User: The target is the YbaB/EbfC family nucleoid-associated protein from Amycolatopsis magusensis.

Target sequence: MPDEHRIARTYTELGRAMRSIRISEADPSGAVRITVDAQGKLIDVVTTGLLARLPPEHVGEVVLDCVRRAQARIPGEVSALAKRIMGGDDAEHIATTLRGWFPDAPG

Starting binder sequence: MLSLLEVFKKKYDEYFKEGNGDDEDMLELLEYIIEYAEEEGASKKLIKALKAVQELFEDGEISAKEAVILFVVVLELN

Structure prediction before any mutation:
Amino acid sequence: MPDEHRIARTYTELGRAMRSIRISEADPSGAVRITVDAQGKLIDVVTTGLLARLPPEHVGEVVLDCVRRAQARIPGEVSALAKRIMGGDDAEHIATTLRGWFPDAPG
Amino acid sequence: MLSLLEVFKKKYDEYFKEGNGDDEDMLELLEYIIEYAEEEGASKKLIKALKAVQELFEDGEISAKEAVILFVVVLELN
Repeated sequence: MPDEHRIARTYTELGRAMRSIRISEADPSGAVRITVDAQGKLIDVVTTGLLARLPPEHVGEVVLDCVRRAQARIPGEVSALAKRIMGGDDAEHIATTLRGWFPDAPG
Repeated sequence: MLSLLEVFKKKYDEYFKEGNGDDEDMLELLEYIIEYAEEEGASKKLIKALKAVQELFEDGEISAKEAVILFVVVLELN
């Protein structure tokens, strides 16, 4: 029985699926929307005309807040994906652990 | 008294604190954890899962950060 190969394929599938994770967050006013990937990398920023209503010195803080909120969701998204691919009831425990690994950026 | 996951976190912080470290450092870290797990008598299932993740990284199919995440997942599930 190739249980060893099934295990490797399962983690391969999870790894490949993680590359498809996209998490978007927007500021409350609708001026900015950002998207991060599973590594926490900023991959998209969309602005609207409402950006002009923000004090210029707040624009950076607004973007960083969106990024932090999006990054904080990464552990939950990875854990949900792991549960979907592997099964089990461990999603919340995995998410908690991942949050501890990346306290500044992703969690 | 440290769990495998705690050992992994401690070593990861040593290698990659402040954003330093490269793929060679990641390979060294992954190998260290696998050897440590073998020495501590970890199950064959756990060792095989860790080695599968290591092979994915060595083959270029996953990034360093993905390898860390997958090691965490493996250690939590087993």

Reply: All structures and changes in binding described here are predictions, not measurements.

User: Can the binder mutation V68T be regarded as beneficial?

Reply: No, it is predicted to be inconsequential. Threonine, similar in shape to valine, keeps the contact with target Trp101 and adds Phe102. Binder Lys65 also gains a hydrogen bond to the backbone of target Gln39, with no evident benefit.

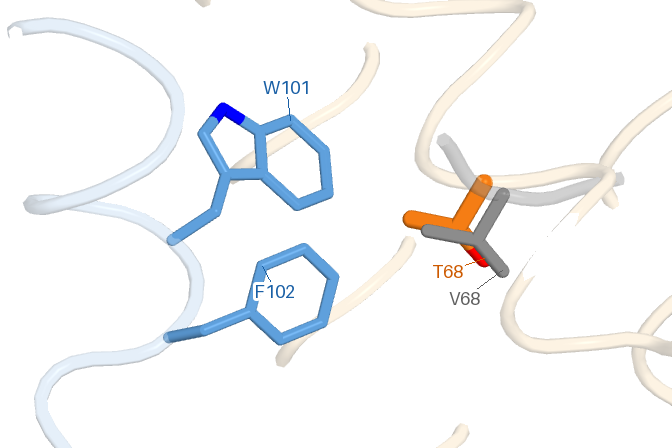
V68T beside target Trp101 and Phe102, with the old side chain gray, the new one orange and target residues blue. Dashes in these pictures mark polar contacts in a single prediction; the description keeps to bonds found in a majority of the models.

User: True or false: A49M/E61W/E66Y/L70S binds less tightly than the starting design.

Reply: True, predicted binding is weaker. The original residues touch target Tyr11, Leu14 and Met18 and form a salt bridge with Arg16. Losing that bridge or some nonpolar packing may hurt, but this design cannot be placed reliably, and no single mutation can be blamed.

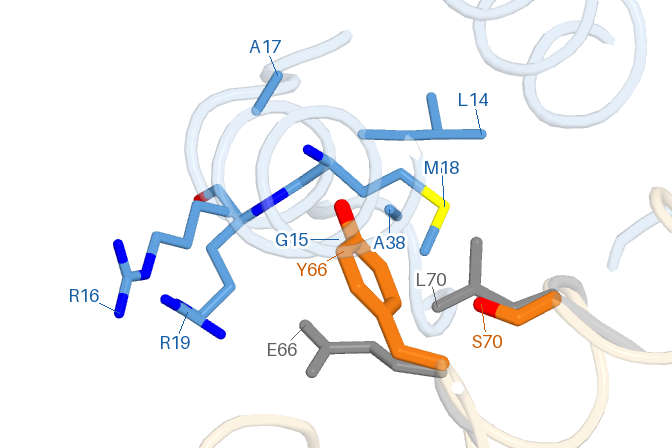
E66Y and L70S laid onto the earlier pose, near target Leu14, Met18 and Arg19.

User: Would Y12F outcompete the starting design?

Reply: Plausibly not; the predictions are evenly matched. Either ring rests against target Trp101, suggesting that the hydroxyl is dispensable.

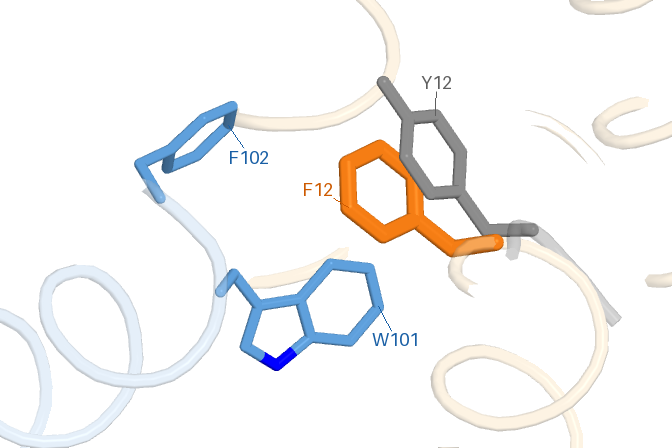
Y12F beside target Trp101 and Phe102.

User: Does Y12N help engage the target?

Reply: No, predicted binding is about the same. A small polar group replaces the ring against target Trp101, but the new pose is uncertain, so the contacts cannot explain this tolerance.

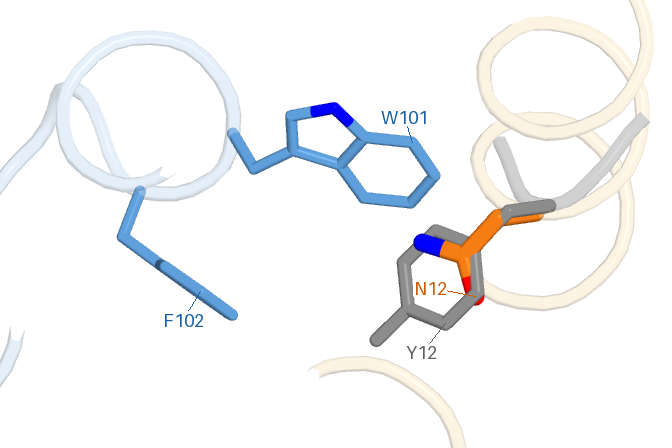
Y12N with target Trp101 and Phe102.

User: True or false: L56I weakens binding.

Reply: False; computed binding is roughly equal. Binder Leu56, in helix 3, touches target Thr12. Isoleucine preserves its size and nonpolar character, though this design's placement is unclear.

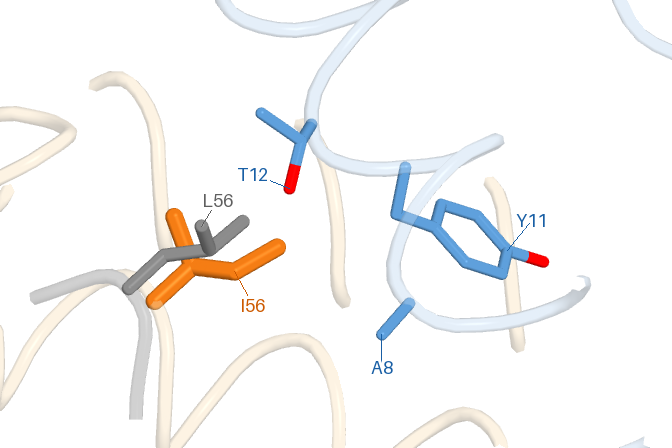
L56I near target Ala8, Tyr11 and Thr12.

User: Would K9E win out over the starting design?

Reply: No, it is predicted to lose. Binder Lys9, in helix 1, lies against target Trp101. An aromatic face generally suits a positive side chain better than a negative one, but without a reliable new pose that explanation is tentative.

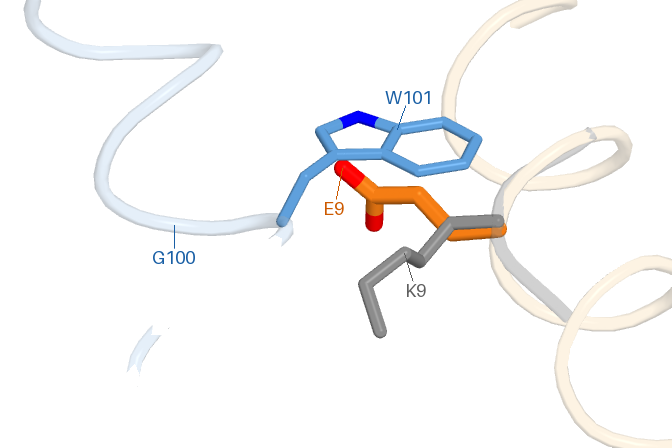
K9E laid onto the earlier pose, beside target Gly100 and Trp101.

User: Can K48A be considered beneficial?

Reply: Yes, the predicted gain is large, making this the best design so far. Binder Lys48, in helix 3, forms a salt bridge with target Glu4. Alanine gives up the bridge but stays in contact, while binder Lys44 and Lys45 now reach target Glu4 and Asp3, respectively. A short side chain may let the helices settle together better.

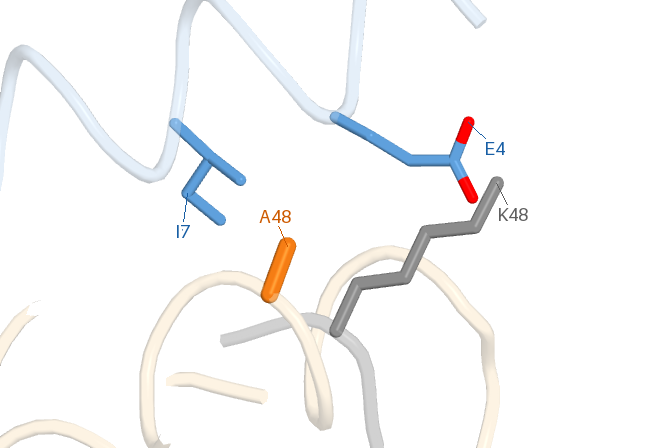
K48A beside target Glu4 and Ile7.

User: True or false: adding V73I to the K48A design loosens binding.

Reply: False; modelled binding is tighter, and V73I is carried forward. Both side chains meet target Ile94 from helix 4, while binder Ile69 loses contact with target Val78. The extra carbon may fill this hydrophobic region better, though the contacts alone don't explain the gain.

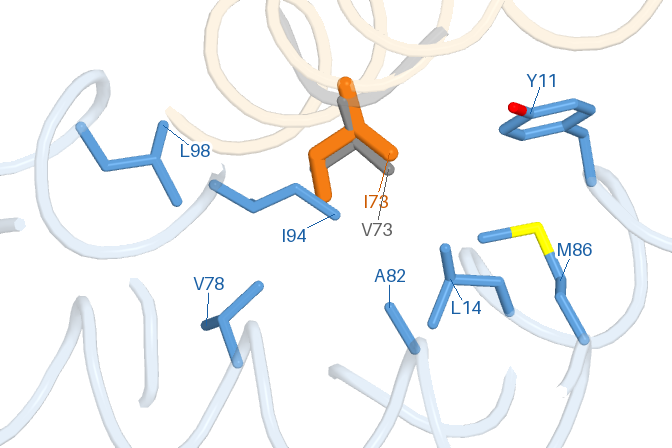
V73I among target Tyr11, Leu14, Ile94 and Leu98.

User: Would F8M/I73V/E76D/N78L outcompete the best design so far?

Reply: No, it is expected to lose by a wide margin. Binder Met8 and Asp76 keep their predecessors' contacts, but Val73 only grazes target Ile94, and binder Leu78 cannot make asparagine's hydrogen bond to target Tyr11. Undoing V73I probably contributes, though the effects are not separated.

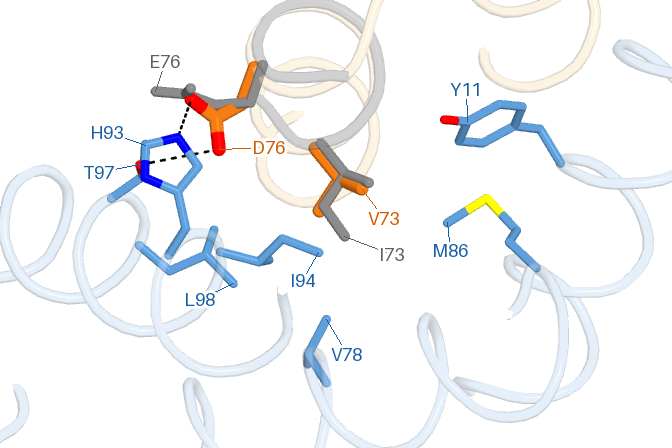
E76D and I73V near target His93, Ile94 and Thr97.

User: Is A48L good for engagement of the target?

Reply: No, it is predicted to be strongly detrimental. Leucine still touches target Glu4, but the binder loses contacts with target Asp3 and Ile7 and its hydrogen bond to Tyr11. With both lysine and leucine faring much worse than alanine, this position seems to need a small residue.

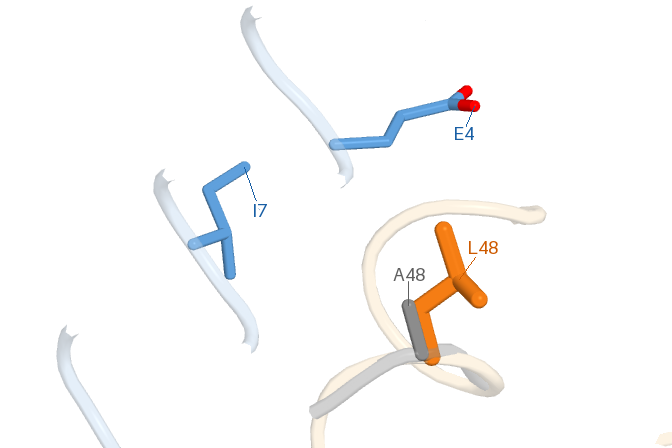
A48L beside target Glu4 and Ile7.

User: True or false: V72I binds less tightly than the best design so far.

Reply: False; predicted binding is roughly equal, so valine stays. Binder Val72, in helix 4, nestles against target Leu98 and Trp101. Isoleucine also reaches Thr97 and Phe102, but valine may already fill the space adequately.

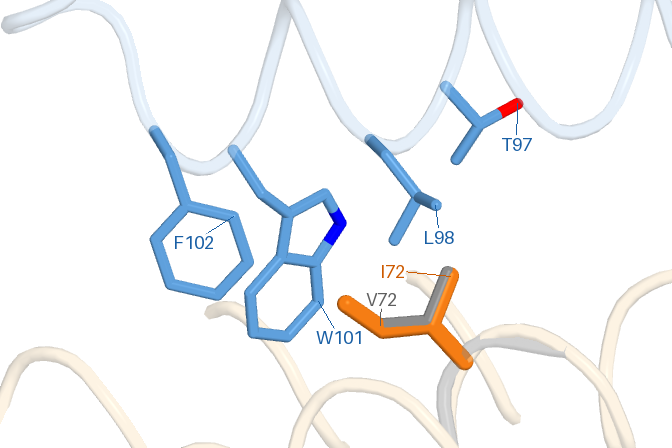
V72I among target Thr97, Leu98, Trp101 and Phe102.

User: Would V72A beat the best design so far?

Reply: No, it is predicted to fall far behind. Alanine keeps target Trp101 but loses Leu98, and binder Glu76 loses its hydrogen bond to target Thr97. Although binder Ile73 picks up target Leu98, the shorter side chain probably leaves a hydrophobic gap.

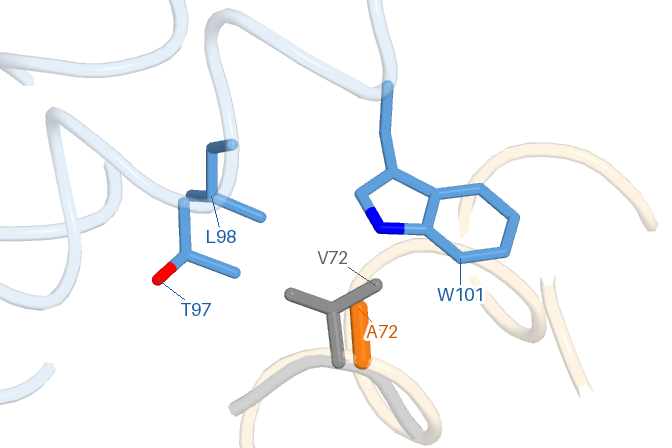
V72A near target Thr97, Leu98 and Trp101.

User: Can E61K be regarded as helpful?

Reply: No, it is very detrimental to predicted binding. Glu61, in a binder loop, forms a salt bridge with target Arg16. Lysine makes a backbone hydrogen bond with target Arg19 but loses the bridge, and contacts elsewhere disappear. A positive charge probably sits poorly beside these arginines.

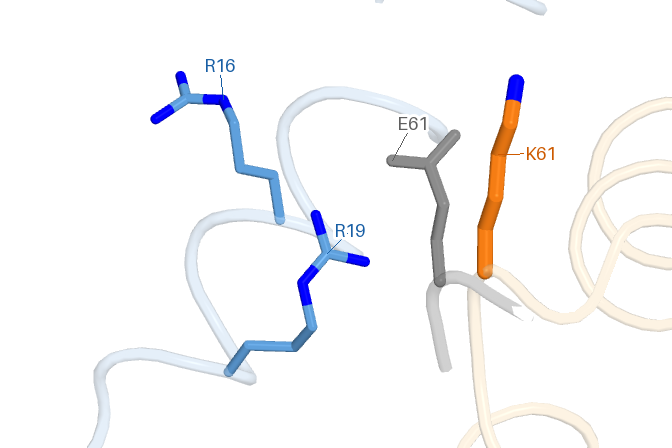
E61K beside target Arg16 and Arg19.

User: True or false: N78M weakens binding.

Reply: False; computed binding hardly changes. The binder's last residue trades its hydrogen bond to target Tyr11 for nonpolar contact with Ile7 and Tyr11, while binder Glu76 lets go of target Thr97. The gains and losses may cancel.

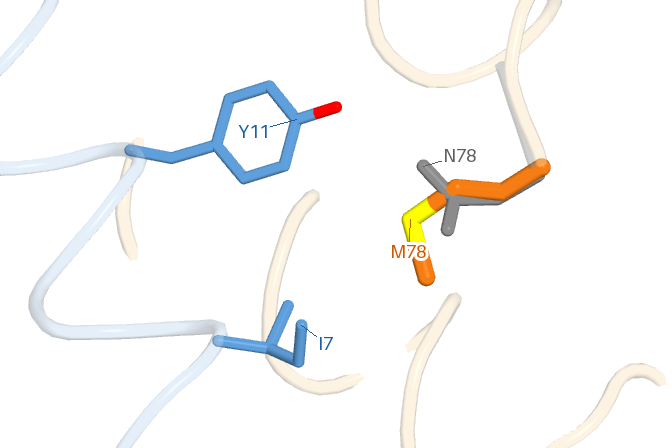
N78M near target Ile7 and Tyr11.

User: Would F8S/A49M/A52S/E61R outcompete the best design so far?

Reply: No, it is predicted to lose heavily, and it adopts a different pose. Binder position 8 moves from target Trp101 to Tyr11, while binder positions 49 and 52 leave the target's first helix for Trp101. The salt bridge to target Arg16 also disappears. No one mutation can be held responsible for the rearrangement.

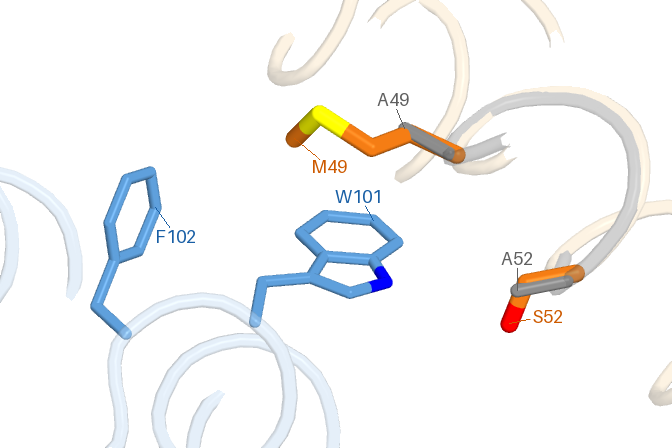
A49M and A52S near target Trp101 and Phe102, with the old binder laid onto the new pose.

User: Is V53S/Q54K/V74A/E76I beneficial?

Reply: Yes, predicted binding improves, and all four mutations are kept. Binder Ile76 gives up glutamate's hydrogen bonds to target His93 and Thr97, but still touches both and adds Ile94. Binder position 74 stays against target Tyr11, position 53 still only brushes it, and position 54 has no stable contact. Elsewhere, the binder gains contacts with target Gly15, Arg19 and Thr97. Better nonpolar packing is a plausible cause, but the credit belongs to the set.

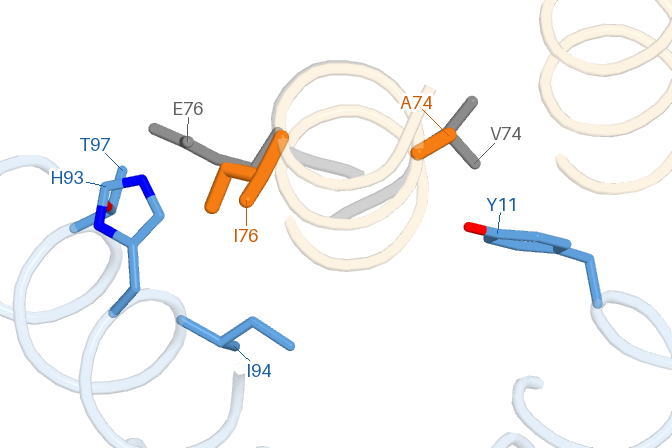
E76I and V74A with target Tyr11, His93, Ile94 and Thr97.

User: True or false: adding K45Y makes that design bind less tightly.

Reply: False; predicted binding is about equal. Binder Lys45 touches target Ile7 and lies near the like-charged Arg6. Tyrosine removes that pairing, keeps target Ile7, meets Asp3 and hydrogen-bonds to the Pro2 backbone. These contacts don't explain why no gain follows.

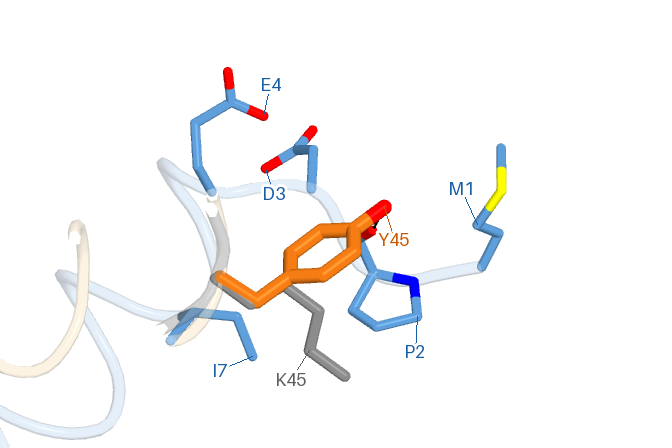
K45Y near target Pro2, Asp3 and Ile7.

User: Would E61D outcompete the best design so far?

Reply: Plausibly not; they look evenly matched in the predictions. Aspartate loses the backbone hydrogen bond with target Arg19 but keeps the salt bridge to Arg16. Together with E61K, this suggests that charge matters more here than length.

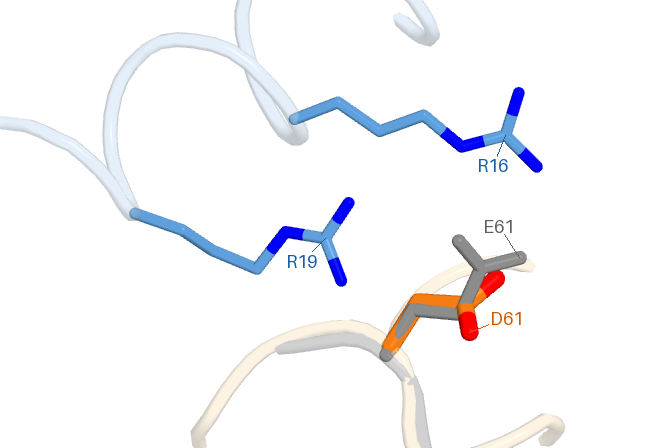
E61D beside target Arg16 and Arg19.

User: Which design is best overall?

Reply: It is K48A/V53S/Q54K/V73I/V74A/E76I, predicted to bind far better than the starting design, with a confidently modelled interface.

Final sequence: MLSLLEVFKKKYDEYFKEGNGDDEDMLELLEYIIEYAEEEGASKKLIAALKASKELFEDGEISAKEAVILFVIALILN

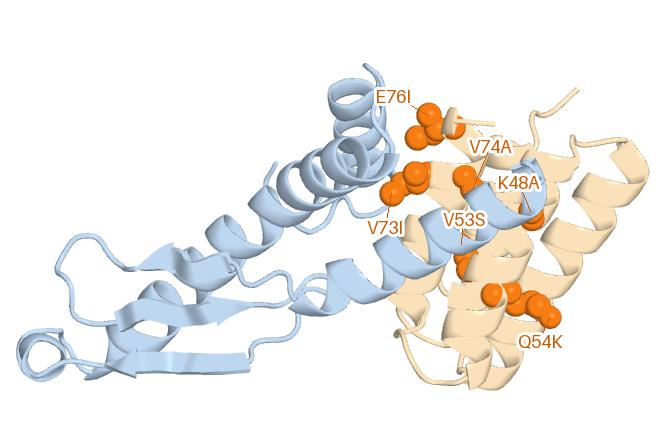
The whole final complex, with the target pale blue, the binder pale orange and side chains that differ from the start as orange spheres.

User: What does this target want from a binder?

Reply: The predictions favor a nonpolar face on binder helix 4, where Ile69, Leu70, Val72, Ile73, Ile76 and Leu77 cover target Leu14, Met18, Ile94, Leu98 and their neighbors. Binder position 72 suits valine or isoleucine, and 73 prefers isoleucine to valine; support for Ile76 comes only from a combined change. Binder Leu5, Phe8, Lys9 and Tyr12 gather around target Trp101, with position 12 appearing tolerant.

They also favor a small residue at binder position 48, opposite target Glu4, and an acidic one at binder position 61, opposite target Arg16. In the binder, they argue against bulk at 48, positive charge at 61, glutamate at 9 and shrinking 72 to alanine.